# Antibody Fv variants against sulfurtransferase TusA

Target, sulfurtransferase TusA: MSENIHTLDARGLNCPLPILKTKKAIAALAAGDILEVTSTDPGSVKDLDSFCSQTGHEMVSSEQLENGFFFRIRKV

Starting Fv, with heavy (HC) and light (LC) chains each numbered sequentially: VH: QVQLVQSGAEVKKPGASVKVSCKASGYTFTNYIMHWVRQAPGQGLEWMGYIETDDGDTKYNEKFRGKATMTSDTSASTAYMELSSLRSDDTAVYYCARNSDSRSGIGYWGQGTTVTVSS VL: DIVMTQSPSTLSASVGDRVTITCKASQDVYDLLAWYQQKPGKAPKLLISDASTLQSGVPSRFSGSGSGTEFTLTISSLQPDDFATYFCQQGLDLVATFGQGTKLEIK

Modelled complex:
Amino acid sequence: MSENIHTLDARGLNCPLPILKTKKAIAALAAGDILEVTSTDPGSVKDLDSFCSQTGHEMVSSEQLENGFFFRIRKV
Amino acid sequence: QVQLVQSGAEVKKPGASVKVSCKASGYTFTNYIMHWVRQAPGQGLEWMGYIETDDGDTKYNEKFRGKATMTSDTSASTAYMELSSLRSDDTAVYYCARNSDSRSGIGYWGQGTTVTVSS
Amino acid sequence: DIVMTQSPSTLSASVGDRVTITCKASQDVYDLLAWYQQKPGKAPKLLISDASTLQSGVPSRFSGSGSGTEFTLTISSLQPDDFATYFCQQGLDLVATFGQGTKLEIK
């Protein structure tokens, strides 16, 4: 199964919008696809980690960037 | 400073409709969702749904699907809620409310709009 | 459908008392639980978010604890200003379900 990469730009959005947009974007993906999320809200780090734990999706990476945060989430 | 200012009280007959407005100021309107919450006289708080003000997408409490319609006007920083086919049990105070910067809290509330439905 | 049940429905207490209000969820809501104070004719005021995070400007005598399905709001030393109705609210999936409320009456 090929691994498609999709992107979501959640920069500037505040809690709870990064989680909400992530939930909507990942629902539209096929299993195995990667969603790359960019955010600026520091709360999104814990929020997206919790989202993955609660839904069973895989947090492939969670990184702090110079001016925000970057996440790679695999739809399971 | 965040402010949510709602339209004034309404008195309606059964079967009519009403549209409540909620003008936001003190923050970037499209960066947050807007909740609507009602409170019937002497009763608790009841969540009606939210609107994503950036794209107009909505989520309704299923109880209010078909009864309530939430919209927004980003150029006016204003959210709206329309109630259709009003009944006496729609009599309540209706609040717009913005999420806080937390996962669970609704930190900023409008003053409420009293809608009274009586024959 | 998540049901939030508060206890007690009405609580009478004296100034200086320690009071505890309990909120039970019908299923796991993790730490996605908020507490509100509401006085007659006023909008609710957020006190606690994420089960235990005290909001700015809220007196430190208020605290929240719990996770999963059982949560508590505690007022360590009741003041006259604390006469109000208190609500819990779960926020799983950004759905907001309120408990039925607890009316705190000061003797």

Nothing here is measured: all structures and binding effects are computational predictions.

## Candidate 1: HC N99Y

HC N99, in CDR-H3, rests against target P16 and is changed to tyrosine. Computed binding goes down, so the starting Fv remains the working design. The variant cannot be placed reliably on the target; the ring may be too large for this spot.

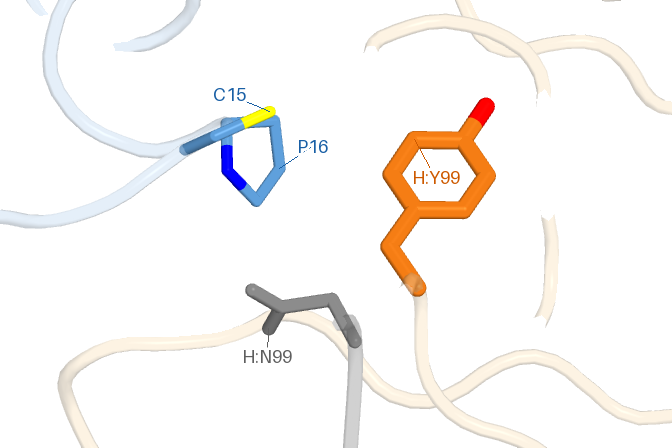
HC N99Y beside target C15 and P16, with the old side chain gray, the new one orange and target residues blue. Each close-up shows one of several predicted models, with close polar atoms joined by dashes; the text goes by what most predictions agree on, which may be fewer bonds.

## Candidate 2: HC E52Y

Tyrosine replaces HC E52, a CDR-H2 residue that touches target L20 and forms salt bridges with target K21 and K24. Predicted affinity decreases, and glutamate stays. No dependable pose emerges to show whether added bulk or lost charge is responsible.

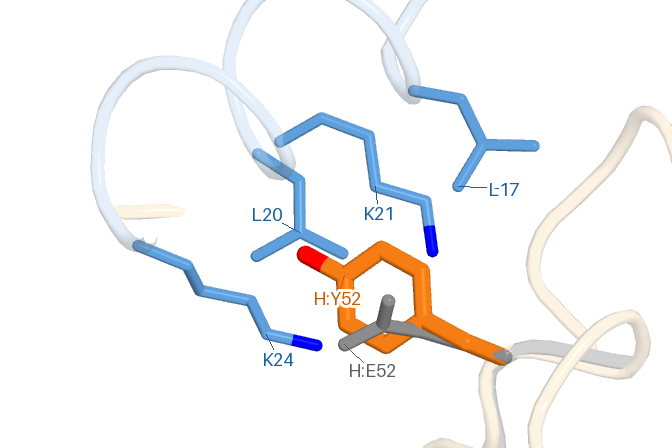
HC E52Y laid onto the earlier design's pose, with target L17, L20, K21 and K24.

## Candidate 3: HC N31S

HC N31, in CDR-H1, hydrogen-bonds to the target backbone at G12 and, through its own backbone, at N14. With serine here, the Fv is a better predicted binder and becomes the working design. Both bonds persist, LC D50 gains a salt bridge to target K46, and HC R103 no longer sits close to that like charge. Serine may make the same bonds with less crowding.

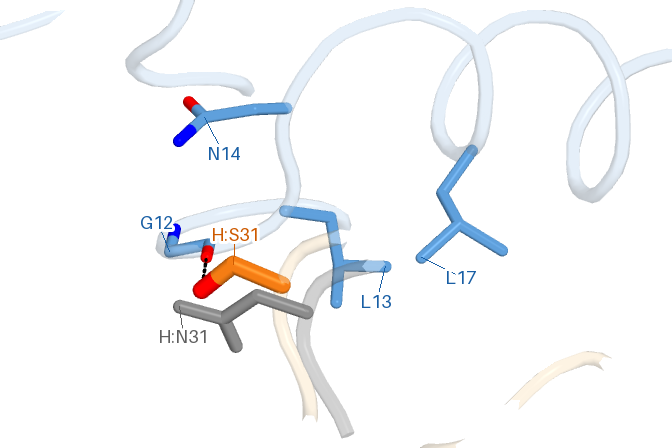
HC N31S with target G12, L13, N14 and L17.

## Candidate 4: LC Y30R

LC Y30, which lies against target Q54 from CDR-L1, becomes arginine. This is a poorer predicted binder and is set aside. Arginine only grazes target S50 and Q54. Also lost are the HC Y32 hydrogen bond to target N14, the HC N99 contact with target P16 and the LC D50 bridge to target K46. A positive charge may be unwelcome near that lysine.

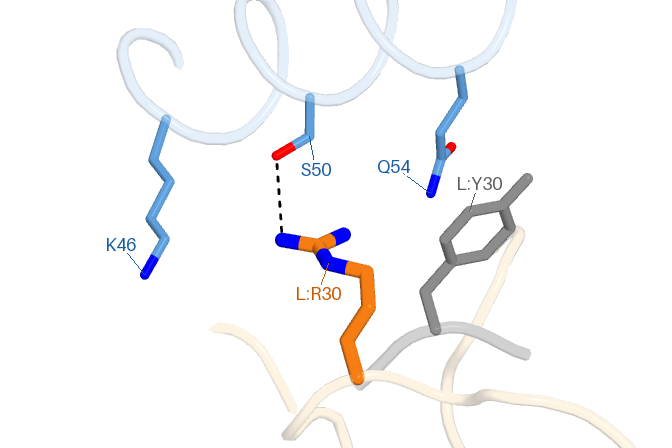
LC Y30R with target K46, S50 and Q54.

## Candidate 5: HC S31L

Leucine takes the place of HC S31, which bonds to the backbone of target G12 and N14. Predicted affinity decreases, so serine is kept. Leucine leans on target G12 and L13 but makes neither bond, while HC E52 loses target L17 and LC D50 loses target K46. This loop appears to suit a small polar partner.

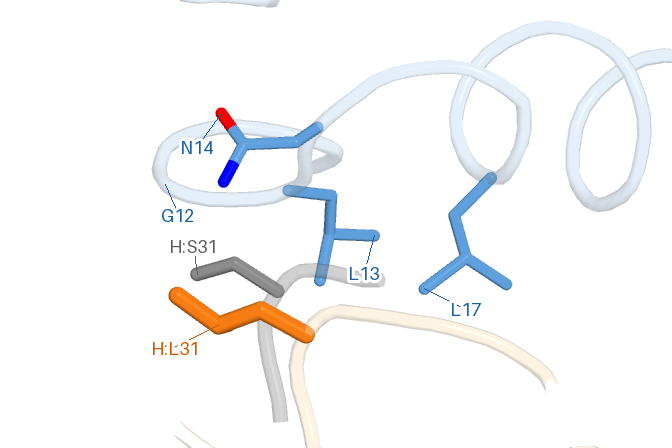
HC S31L with target G12, L13, N14 and L17.

## Candidate 6: HC D55E

HC D55, salt-bridged to target K21 from CDR-H2, is lengthened to glutamate. Computed binding is about level, and the working design keeps aspartate. The bridge survives, suggesting some tolerance for length. Elsewhere, LC D31 gains a bridge to target K46 as LC D93 loses one to target K23.

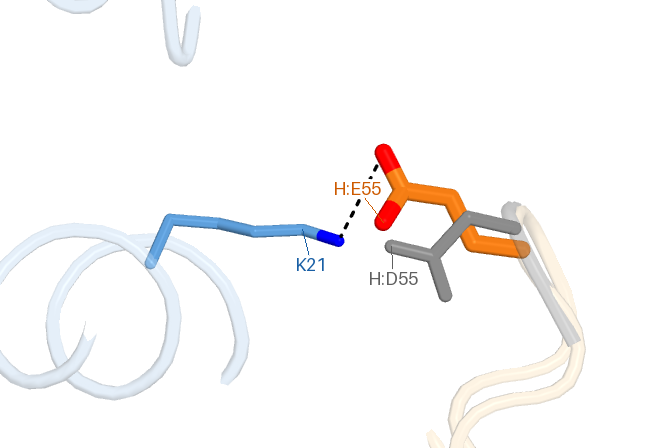
HC D55E with target K21.

## Candidate 7: HC D57T

This edit puts threonine at HC D57, a CDR-H2 salt-bridge partner of target K24. Computed binding goes down, and the edit is dropped. Threonine hydrogen-bonds to the lysine, which now pairs with HC D55, and LC D50 loses its bridge to target K46. A neutral hydroxyl probably cannot fully replace the charge.

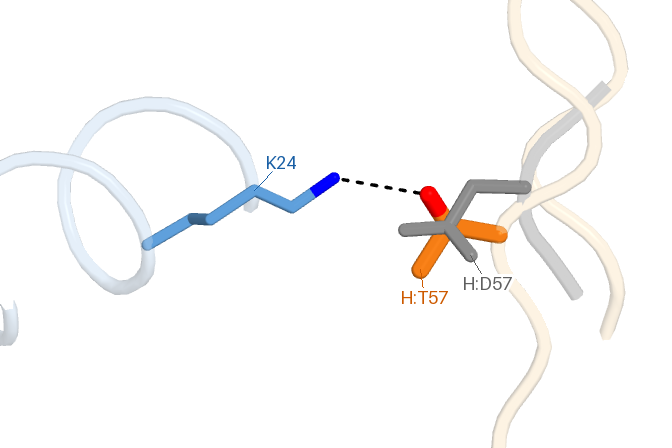
HC D57T with target K24.

## Candidate 8: HC I33R

HC I33, in CDR-H1, sits against target P16 and L17 and is changed to arginine. Predicted affinity decreases sharply, so isoleucine stays. The model finds no trustworthy binding arrangement. A long, charged side chain is plausibly a poor match for this nonpolar patch.

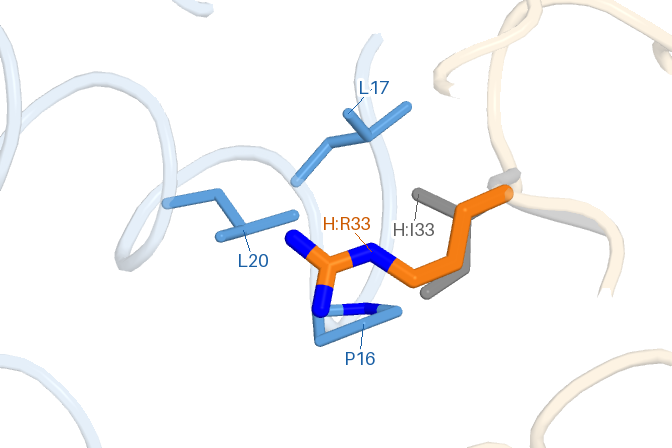
HC I33R laid onto the earlier design's pose, with target P16, L17 and L20.

## Candidate 9: LC Y30Q

Glutamine replaces LC Y30 and its ring contact with target Q54. Computed binding goes up, and the edit joins HC N31S in the working design. Glutamine hydrogen-bonds to target S50, LC D31 bridges to target K46, and LC L92 takes up contact with target Q54. A neutral amide seems to suit this polar helix face better than tyrosine or arginine.

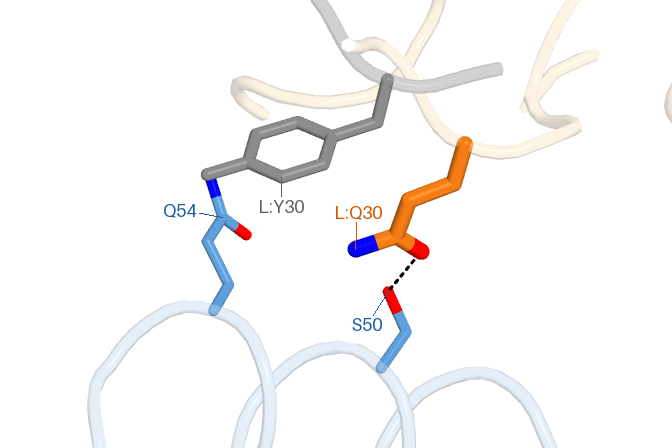
LC Y30Q with target S50 and Q54.

## Candidate 10: HC D55K

Lysine reverses the charge of HC D55, which pairs with target K21. The result is a poorer predicted binder and is not carried forward. The new lysine hardly reaches target K21, and HC R103 loses its packing against target D47. Repulsion between the lysines is a likely cause.

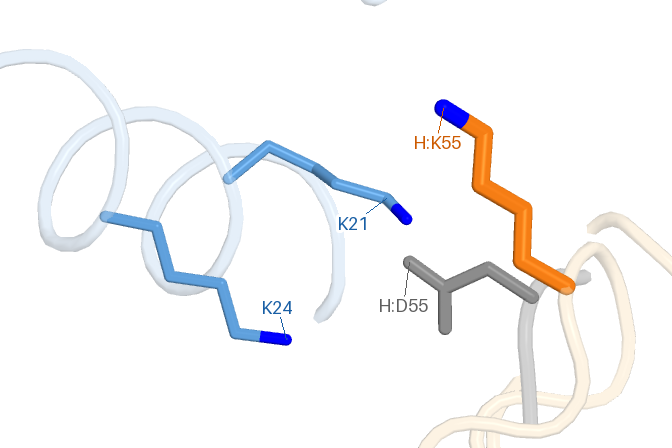
HC D55K with target K21 and K24.

## Candidate 11: HC Y32M

HC Y32, in CDR-H1, both lies against and hydrogen-bonds to target N14. With methionine in its place, predicted affinity decreases, and tyrosine is retained. Methionine still touches target N14 but makes no hydrogen bond, and HC S31 loses its bond to target G12. The ring may help hold the CDR in position.

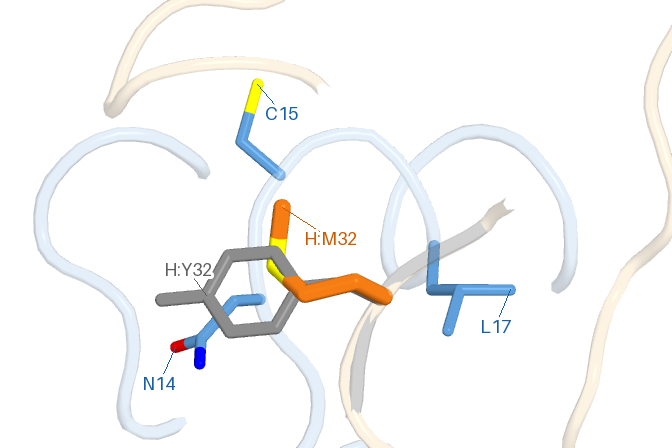
HC Y32M with target N14, C15 and L17.

## Candidate 12: LC D93W

LC D93, in CDR-L3, has no consistent target contact in the working design and is changed to tryptophan. Predicted affinity increases, and the edit is adopted. The indole meets target I19, S50, F51 and Q54. HC R103 shifts its packing from target D47 to G43 and the like-charged K46, while HC I33 loses target L20 and HC N99 loses target P16. The newly covered, partly hydrophobic surface probably outweighs those losses.

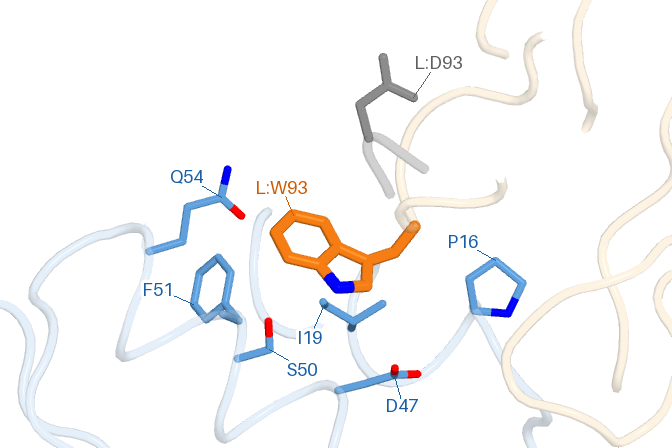
LC D93W with the old binder laid onto the new pose, showing target P16, I19, D47, S50, F51 and Q54.

## Candidate 13: HC E52L

HC E52, now touching target L17 and L20 and bridging to target K21 and K24, becomes leucine. Computed binding is essentially unchanged, so glutamate remains. Leucine keeps only the target L17 contact, and LC L94 loses target L20. Nonpolar contact may offset the missing bridges, which suggests that tyrosine's difficulty here is size or shape.

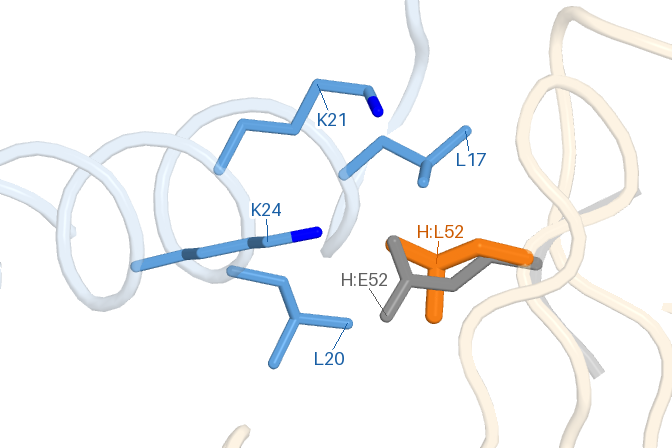
HC E52L with target L17, L20, K21 and K24.

## Candidate 14: HC Y32L

Leucine replaces HC Y32, which at this stage rests on target N14 without a hydrogen bond. The candidate is a far poorer predicted binder and is discarded. Leucine keeps that contact but, as with methionine, the HC S31 bond to target G12 disappears. This again suggests a supporting role for the ring, though the contacts do not explain the size of the drop.

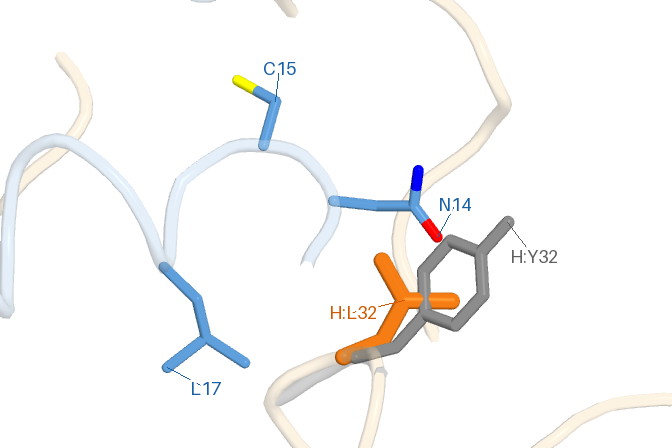
HC Y32L with target N14, C15 and L17.

## Candidate 15: HC D101Q

HC D101, in CDR-H3, only brushes target N14 and is changed to glutamine. Computed binding goes down steeply, and aspartate stays. Glutamine makes marginal contact with target N14 and D41, LC L94 gains target I19, and HC R103 loses target G43. These small shifts do not account for the result; aspartate might help shape CDR-H3.

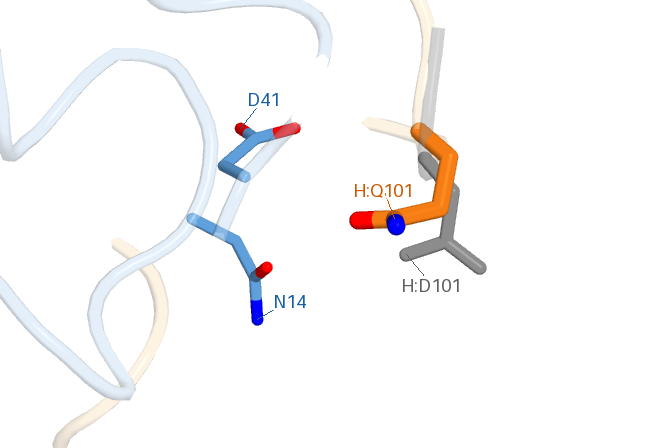
HC D101Q with target N14 and D41.

## Candidate 16: LC L94G

Glycine removes the side chain of LC L94, a CDR-L3 residue in contact with target L20 and K23. Predicted affinity increases, making this the working design. Glycine just skims target P16, so the contacts offer no explanation. Extra room or backbone freedom may help neighbouring LC W93 settle.

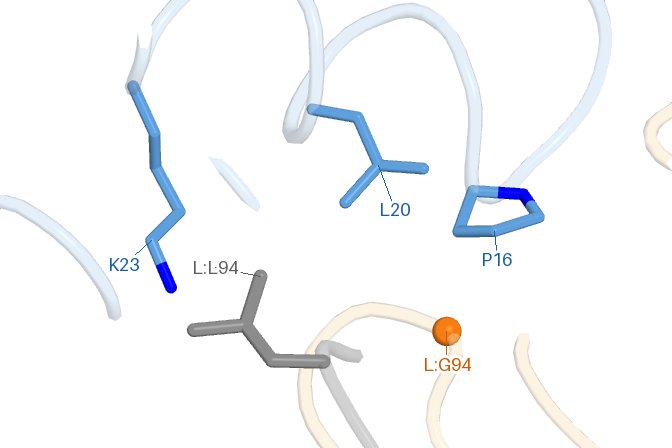
LC L94G with target P16, L20 and K23.

## Candidate 17: HC D55Q

HC D55, still bridged to target K21, becomes neutral glutamine. Predicted affinity holds roughly steady, and the working design is unchanged. A hydrogen bond to the lysine replaces the bridge. Taken with glutamate and lysine, this suggests that a hydrogen-bond acceptor is enough here, charged or not.

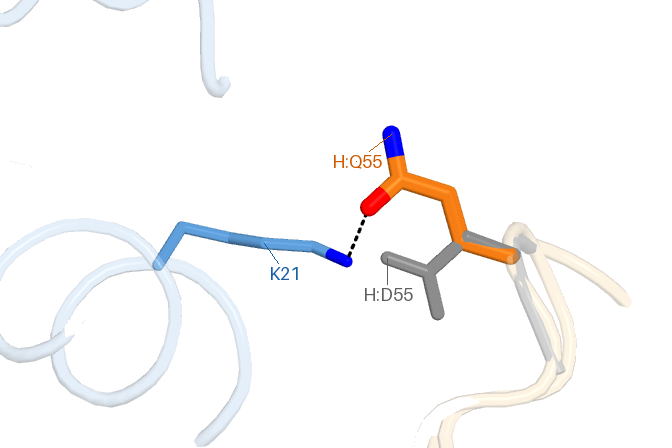
HC D55Q with target K21.

## HC N31S with LC Y30Q, D93W and L94G

The best design overall carries these four edits. It is a far better predicted binder than the starting Fv, and its interface is modelled with confidence.

Final Fv: VH: QVQLVQSGAEVKKPGASVKVSCKASGYTFTSYIMHWVRQAPGQGLEWMGYIETDDGDTKYNEKFRGKATMTSDTSASTAYMELSSLRSDDTAVYYCARNSDSRSGIGYWGQGTTVTVSS VL: DIVMTQSPSTLSASVGDRVTITCKASQDVQDLLAWYQQKPGKAPKLLISDASTLQSGVPSRFSGSGSGTEFTLTISSLQPDDFATYFCQQGLWGVATFGQGTKLEIK

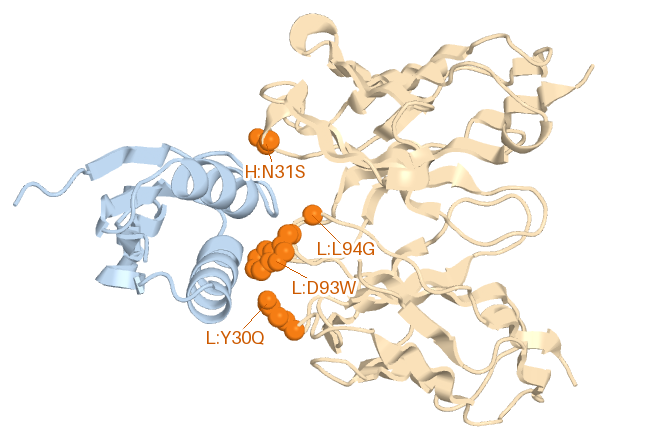
The whole final complex, with the target pale blue, the binder pale orange and side chains that differ from the start as orange spheres.

## What the predictions favor against TusA

Along target G12 to L17, the predictions favor a small polar residue at HC 31 for backbone hydrogen bonds, tyrosine at HC 32 against target N14, and nonpolar isoleucine at HC 33 against target P16 and L17.

Facing target K21 and K24, they favor a largely acidic CDR-H2. Aspartate is preferred to threonine at HC 57, whereas HC 52 tolerates leucine and HC 55 tolerates glutamate or glutamine. HC Y50 on target L20 and HC D54 on target K21 also belong to the interface but are not varied.

Around target I19 and S50 to Q54, they favor a neutral hydrogen-bonding residue at LC 30 and a large aromatic at LC 93, with glycine beside it at LC 94. LC D31 and HC R103, both unedited, add salt bridges to target K46 and D47 respectively.

The predictions disfavor positive charge at HC 33, HC 55 and LC 30, tyrosine at HC 52 or HC 99, and aliphatic replacements at HC 31 or HC 32. They also favor keeping HC D101, despite how little of the target it touches.